# An 82-Residue Minibinder against a Coil Containing Protein

The target is a Coil containing protein from an unclassified member of Caudoviricetes; the sequence shown may be one domain of it.

Target sequence: MSKLPTSDEILNMYVQQTITGNIFEDSQYSIRRITPHTFELFKYTWFGDLEIYHSSYGYKEVDKLLEVLGDGRK

Starting binder sequence: LSAAELAGLPREERLIVRAYRNHDRIVRLLARAARAQARGSGSANRRWDRFGALTRATVRFIRENGLEEALRRRREARRAAQ

Computed backbone of the complex, before any changes:
Amino acid sequence: MSKLPTSDEILNMYVQQTITGNIFEDSQYSIRRITPHTFELFKYTWFGDLEIYHSSYGYKEVDKLLEVLGDGRK
Amino acid sequence: LSAAELAGLPREERLIVRAYRNHDRIVRLLARAARAQARGSGSANRRWDRFGALTRATVRFIRENGLEEALRRRREARRAAQ
Repeated sequence: MSKLPTSDEILNMYVQQTITGNIFEDSQYSIRRITPHTFELFKYTWFGDLEIYHSSYGYKEVDKLLEVLGDGRK
Repeated sequence: LSAAELAGLPREERLIVRAYRNHDRIVRLLARAARAQARGSGSANRRWDRFGALTRATVRFIRENGLEEALRRRREARRAAQ
């Protein structure tokens, strides 16, 4: 399992900055800070699996974002 | 698939093919955006914008056409076969 970002790393993102990484060998995520208050999370798979997750999170909801990111694979 | 081959499929299957085609495009946009970012290219933000827009449009397409369960079943079947 790839290293996930910390709450501090997310909260220190510049506006328009994107963090991306792998959850498992067949799935990936990206987090983008859209505004000073808003983050966008995408999760998706590779190689014939079609799983796409999209949601937005406010500045005070970064813990929820991380929970969803860590729950992304069973 | 050609347009003729698509026309021969049930509607749900046609919509699923479109979702998979968009997924392939999303993966390519991701790769291009990540490479631009790693190089420090001034195009990186524009490429991330395109990636996000296509991904949001694809999620909306899947939702508006009620494809979530059909895609889940196909994903589960594929993983079981692997």

Nothing here was tested at the bench: the structures, and every effect on binding, are a model's predictions.

## Step 1: F51M and R75P

The starting design served as the first reference. Its F51, on helix 3, packed against the target's strand residues F42 and Y44. R75, on helix 4, packed on D49 and E51, formed a salt bridge with E51 and hydrogen-bonded to the backbone of L50. The edits put methionine at 51 and proline at 75.

The pair was predicted to be strongly deleterious, so the reference stayed. The variant's interface could not be modelled with confidence, leaving no new contacts to read. One likely factor is the loss of R75's positive charge beside E51, though the edits were not separated.

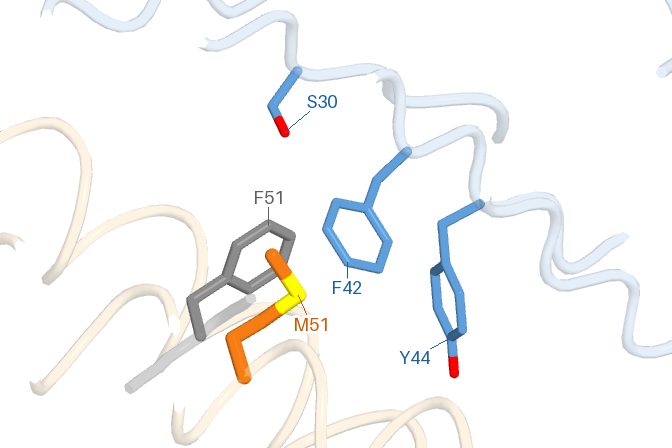
F51M, with the old side chain in gray, the new one in orange and target residues S30, F42 and Y44 in blue. Here and below, any dashes link polar atoms that lie close in one sampled model; the description keeps to bonds found in a majority of the models.

## Step 2: H23N, L71M and R75Y

H23, on helix 2, packed on the target's L50 and I52 and hydrogen-bonded to the backbone of T45. On helix 4, L71 packed on L50, while R75 held the contacts described above. The edits introduced asparagine, methionine and tyrosine respectively.

This triple variant was expected to be a weaker binder, and the reference was kept. Its pose was too uncertain to show what the new residues touched. Tyrosine cannot replace arginine's salt bridge with E51, which may have contributed.

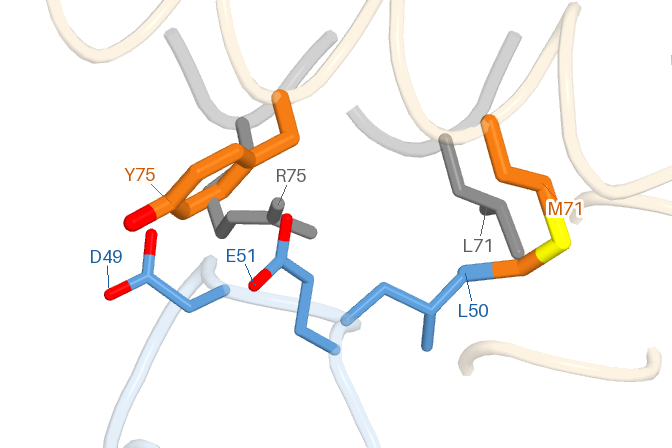
R75Y and L71M beside target residues D49, L50 and E51.

## Step 3: V27F and V59I

V27, on helix 2, only grazed the target's W46, a loop residue. V59, on helix 3, packed on I52. Phenylalanine replaced the first valine and isoleucine the second.

The variant scored far above the reference and replaced it. F27 now packed on T45 and W46, and I59 reached H54 as well as I52. Elsewhere, H23 gained a hydrogen bond to the backbone of D49 and T55 packed on I52, while N45 lost its packing on Q16. The larger nonpolar side chains probably filled space that the valines had left open; their separate shares are unknown.

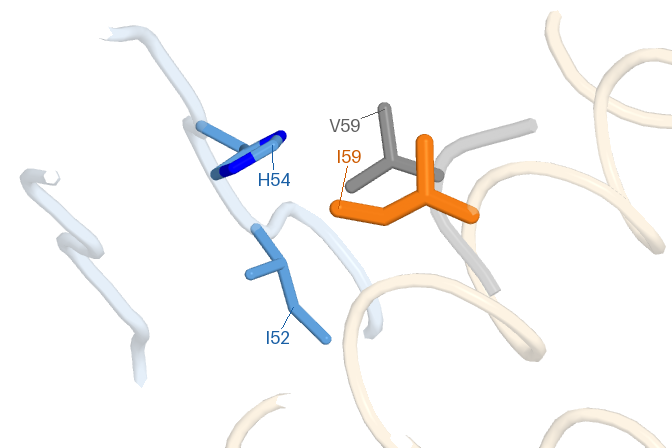
V59I beside target residues I52 and H54.

## Step 4: F27V and R56F

One edit returned position 27 to valine, in place of the phenylalanine that packed on T45 and W46. The other put phenylalanine at 56, on helix 3, where arginine formed a salt bridge with the target's E40 and packed on F42 and H54.

Binding was predicted to weaken greatly, and the reference carried on unchanged. No reliable pose emerged. Phenylalanine has no charge with which to answer E40, a plausible part of the loss, alongside the smaller residue at 27.

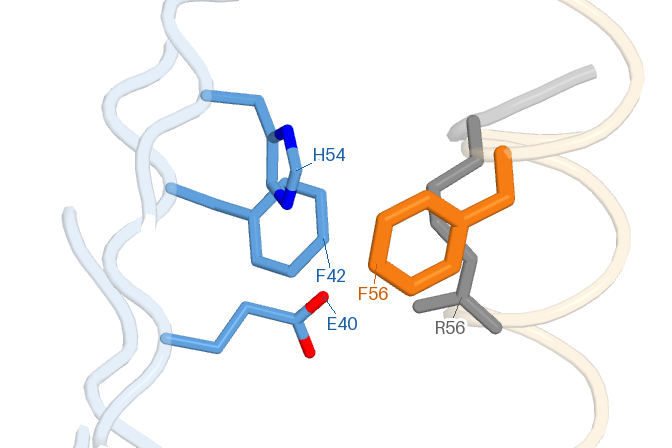
R56F beside target residues E40, F42 and H54.

## Step 5: N45I and T55M

Both positions lie on helix 3. N45 made a hydrogen bond from its own backbone to the target's R32, and T55 packed on F42 and I52. Isoleucine and methionine took their places.

The outcome was predicted to be neutral, so the reference was retained. I45 packed on Q16, and M55 touched Y44 in addition to F42 and I52. I59 also gained F42, but F51 lost its packing there and H23 lost its bond to the backbone of D49. These exchanges may have roughly balanced.

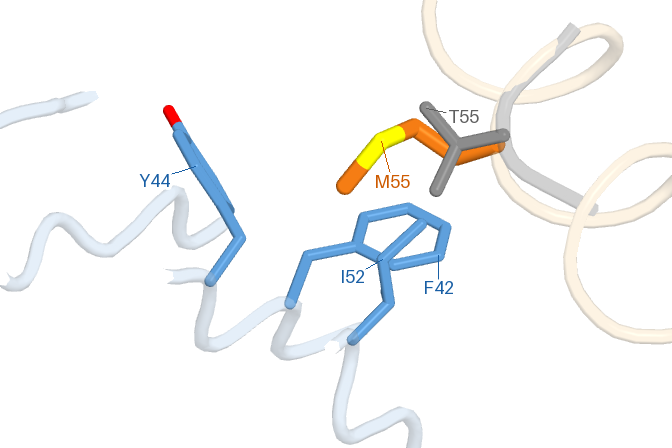
T55M beside target residues F42, Y44 and I52.

## Step 6: Y20F and L30E

Y20, on helix 2, packed on the target's L50. Further along the same helix, L30 packed on Q28, Y44 and W46. The edits removed the tyrosine's hydroxyl and exchanged leucine for glutamate.

The variant was predicted to be beneficial and became the reference. F20 still packed on L50, and E30 kept Y44 and W46 but not Q28. N45 regained Q16, T58 packed on I52 and I59 on Y53; H23 lost its bond to D49's backbone, T55 lost I52 and R56 lost F42. The contacts do not clearly explain the gain, nor which edit produced it.

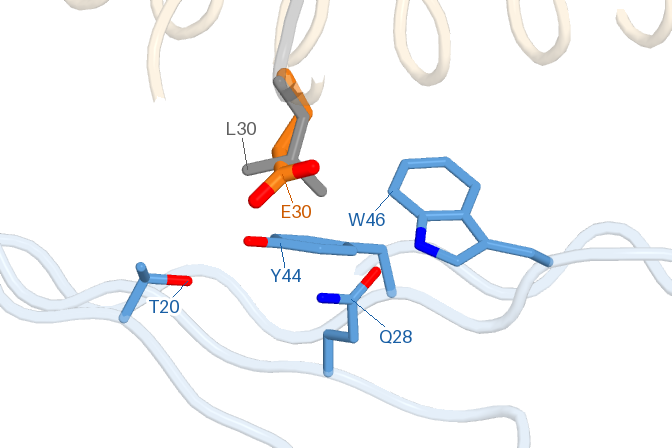
L30E beside target residues T20, Q28, Y44 and W46.

## Step 7: W48S and F51T

On helix 3, W48 packed across the target's T18, T20 and R32, and F51 packed on F42 and Y44. Serine and threonine replaced these two aromatic residues.

The variant scored far below the reference, which remained in place. Its contacts could not be assigned with confidence. Both replacements are much smaller and lack an aromatic ring, so a loss of packing surface is the likely cause.

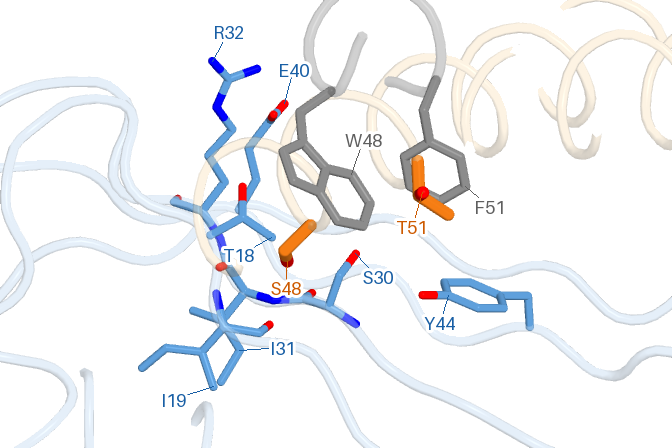
W48S and F51T, laid onto the reference's pose, near target residues T18, I19, S30, I31, R32, E40 and Y44.

## Step 8: H23Y, F27L and R75M

H23 packed on W46 and L50 and hydrogen-bonded to the backbone of T45. F27 packed on W46, and R75 packed on D49 and E51 while holding its salt bridge with E51. Tyrosine, leucine and methionine were substituted together.

The combination was predicted to be strongly deleterious and was not carried forward. The model gave no dependable placement. Methionine leaves E51 without its charged partner, one probable weakness among three untested separately.

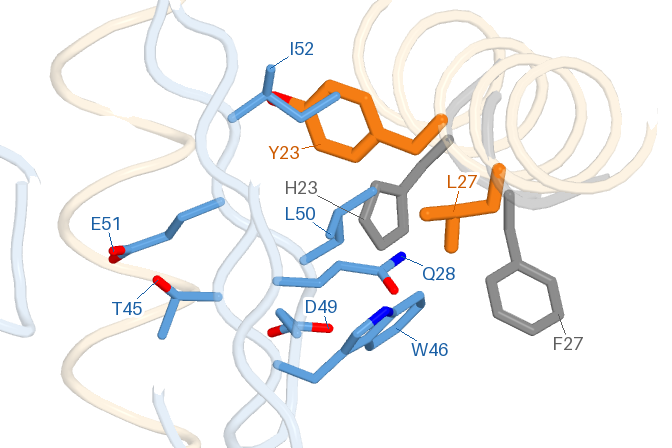
H23Y and F27L near target residues Q28, T45, W46, D49, L50, E51 and I52.

## Step 9: F20Y and E30D

F20 packed on L50, and E30 on Y44 and W46. The edits restored the starting tyrosine at 20 and shortened glutamate to aspartate at 30, preserving its negative charge.

A much weaker binder was expected, and the reference held. With no trustworthy pose, the new contacts are unknown. Aspartate's shorter reach may have mattered, but such modest edits do not readily explain so large a predicted loss.

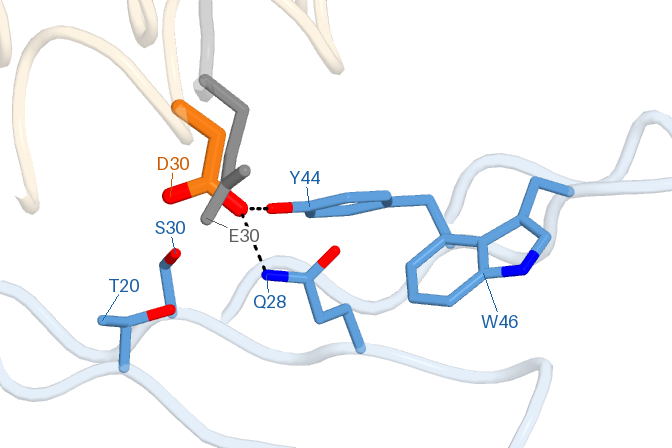
E30D beside target residues T20, Q28, S30, Y44 and W46.

## Step 10: T58S and I62N

T58, on helix 3, packed on the target's I52. I62, a turn further on, lay only lightly against L50 and I52. Serine and asparagine replaced them.

The pair was predicted to weaken binding, so the reference did not change. Neither new residue kept a steady target contact. F20 shifted from L50 to D49, H23 exchanged its bond to T45's backbone for one to D49, I26 picked up L50 and N45 lost Q16. Less nonpolar surface near I52 is a reasonable explanation.

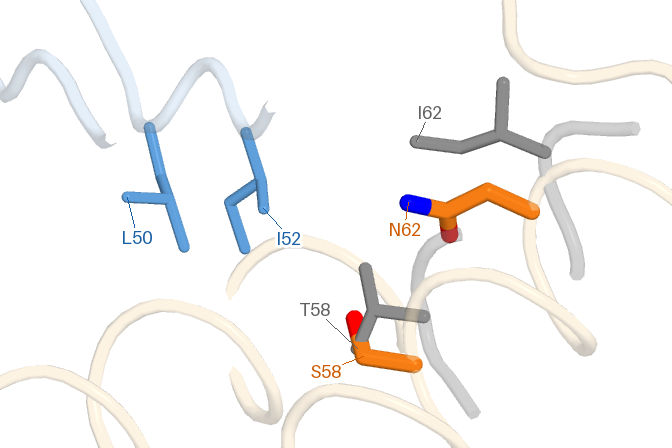
T58S and I62N beside target residues L50 and I52.

## Step 11: W48E and G52M

W48 packed on T18, T20 and R32. G52, also on helix 3, came only lightly near F42. Glutamate replaced the tryptophan, and methionine the glycine.

The variant was predicted to be strongly deleterious; the reference stood. Its pose was unreliable. Glutamate could in principle attract R32, but it lacks tryptophan's broad aromatic surface, which probably counted for more. The effect of G52M cannot be separated.

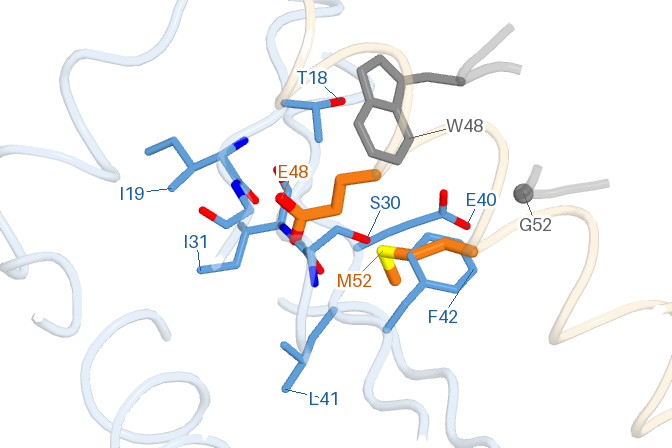
W48E and G52M, laid onto the reference's pose, near target residues T18, I19, T20, S30, I31, E40, L41 and F42.

## Step 12: E30N, N45M and T55I

E30 packed on Y44 and W46. N45 hydrogen-bonded to Q16 and packed on it, with a further backbone hydrogen bond to R32. T55 packed on F42. Asparagine, methionine and isoleucine were introduced.

This variant scored far below the reference and was set aside. No contacts could be read with confidence. Methionine cannot reproduce N45's side-chain hydrogen bonding to Q16, which may account for part of the loss.

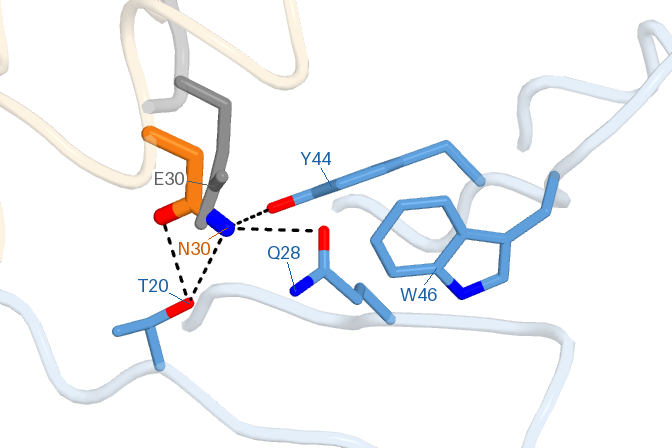
E30N beside target residues T20, Q28, Y44 and W46.

## Step 13: E30D and R56I

Aspartate was placed again at 30, where glutamate packed on Y44 and W46. This time it came with isoleucine at 56, where arginine formed a salt bridge with E40 and packed on H54.

Binding was predicted to weaken greatly, leaving the reference as it was. The model did not settle on a convincing interface. Isoleucine removes the positive charge facing E40, a likely contributor.

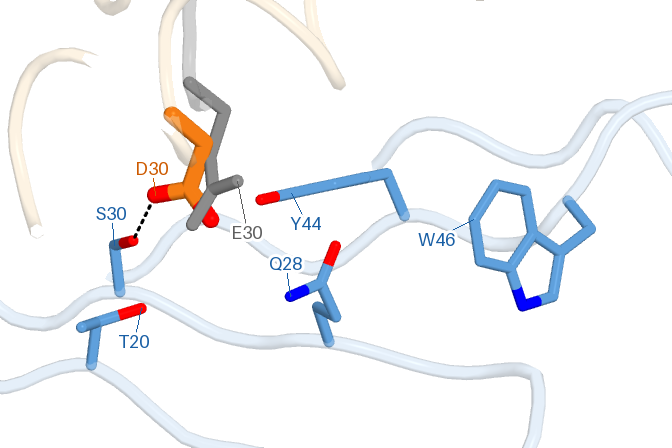
E30D, here paired with R56I, beside target residues T20, Q28, S30, Y44 and W46.

## Step 14: R56Y, I59V and R79D

R56 held its salt bridge with E40 and packed on H54. I59 packed on I52, Y53 and H54, while R79, on helix 4, had no steady target contact. Tyrosine, valine and aspartate replaced them.

The outcome was predicted to be strongly deleterious, and the reference was kept. The new interface remained unresolved. Tyrosine is large but uncharged, so the lost pairing with E40 again offers a partial explanation.

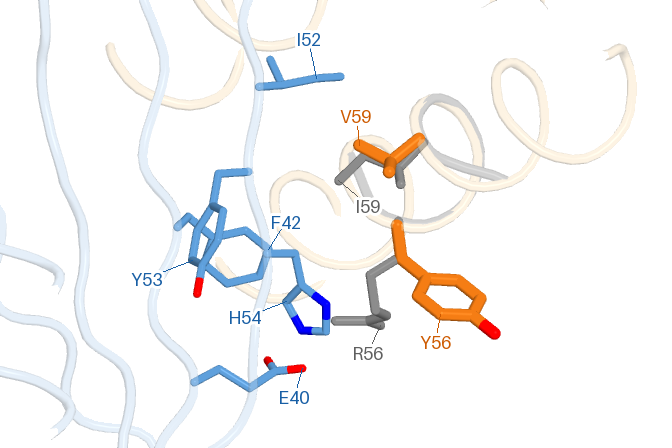
R56Y and I59V, laid onto the reference's pose, near target residues E40, F42, I52, Y53 and H54.

## Step 15: F51I and R75E

F51 packed on F42 and Y44; R75 packed on D49 and E51 and formed a salt bridge with E51. Isoleucine took the first position and glutamate the second, reversing its charge.

The variant was expected to be a far weaker binder, so the reference continued. Its placement was not credible enough to interpret. Glutamate would probably repel the acidic D49 and E51, though F51I may also have cost binding.

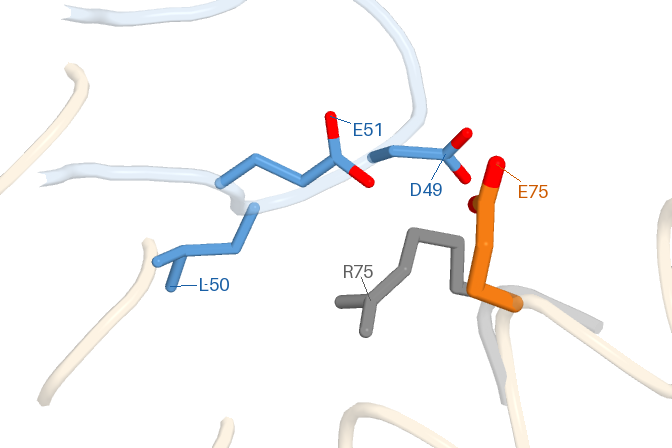
R75E, laid onto the reference's pose, beside target residues D49, L50 and E51.

## Step 16: F20E, H23Y and F27R

All three edits fell on helix 2. F20 packed on L50; H23 packed on W46 and L50 and bonded to the backbone of T45; F27 packed on W46. Glutamate, tyrosine and arginine replaced them.

The variant was predicted to be deleterious and the reference remained. E20 had no steady contact, and Y23 kept only L50. R27 packed on both W46 and L50. T55 gained I52, whereas T58 lost it and I59 lost Y53. A charged glutamate is probably a poor match for L50.

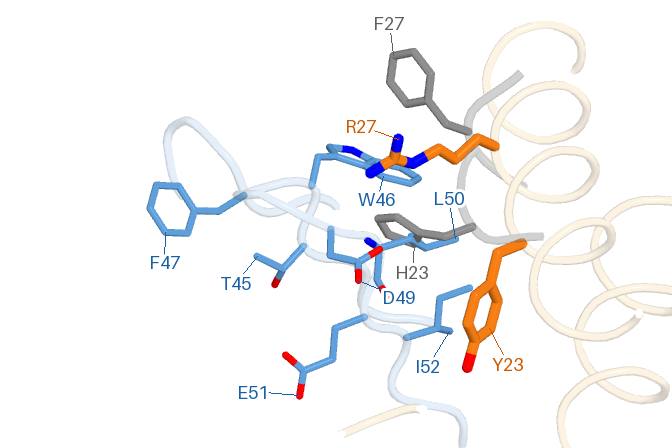
H23Y and F27R near target residues T45, W46, F47, D49, L50, E51 and I52.

## Step 17: E30H, A34V and T55M

E30 packed on Y44 and W46, A34 on helix 2 had no steady target contact, and T55 packed on F42. Histidine, valine and methionine were introduced.

The variant was predicted to strengthen binding and became the new reference. H30 kept Y44 and W46 and gained hydrogen bonds to T20 and Y44. V34 only brushed T20, while M55 packed on F42, Y44 and I52. N45 lost its packing on Q16, F51 lost F42 and T58 lost I52. Histidine's added hydrogen bonds may have helped, but the edits were not isolated.

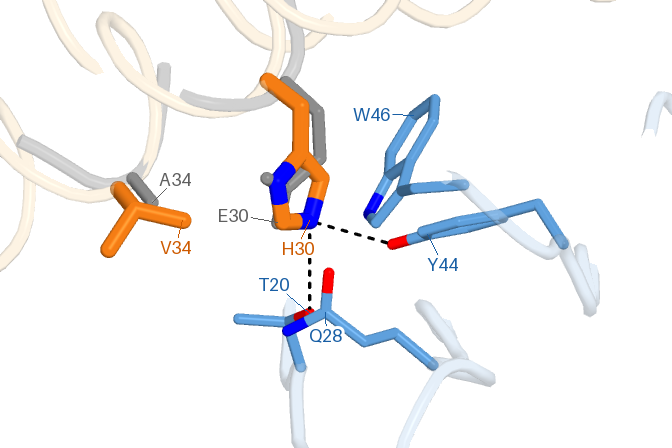
E30H and A34V beside target residues T20, Q28, Y44 and W46.

## The final design

The design from step 17 was the best overall, and was predicted to be a far stronger binder than the starting design, with a confidently modelled interface.

Final binder sequence: LSAAELAGLPREERLIVRAFRNHDRIFRLHARAVRAQARGSGSANRRWDRFGALMRATIRFIRENGLEEALRRRREARRAAQ

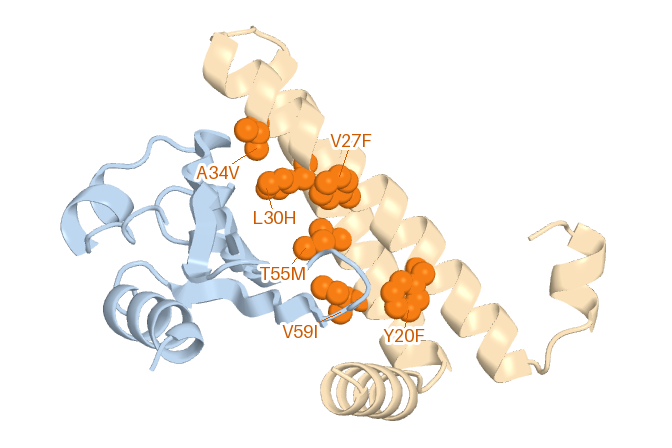
The whole final complex, with the target in pale blue, the binder in pale orange and side chains that differ from the start as orange spheres.

## What this target wants from a binder

The predictions favor a binder that sets aromatic and nonpolar side chains against the target's exposed aromatic and aliphatic residues, and arginines opposite its acidic ones.

On helix 2, phenylalanine at 20 suits L50, and phenylalanine at 27 suits W46; valine, leucine and arginine at 27 all appeared in losing combinations. H23 is best left alone, since neither asparagine nor tyrosine came through well. Position 30 accepted glutamate and then histidine beside Y44 and W46, but not aspartate or asparagine, so polarity alone is not enough.

On helix 3, W48 and F51 should stay aromatic: every smaller or nonaromatic replacement accompanied a large predicted loss. R56 should keep its charge for E40. Isoleucine at 59 and methionine at 55 offer nonpolar contact around F42 and I52, although methionine at 55 was neutral in one pairing and favorable in another combination. N45 can supply hydrogen bonds to Q16 and R32, yet isoleucine there was tolerated alongside T55M.

On helix 4, R75 should remain arginine, facing D49 and E51; proline, tyrosine, methionine and glutamate all came with losses. R78, never varied, pairs with D49 in the final model.

What to avoid, then, is stripping aromatic surface from helix 3, removing the arginines that face acidic residues, or placing negative charge against L50 or E51. Because every edit was tried in company, these preferences are well-supported guesses about single positions, not isolated effects.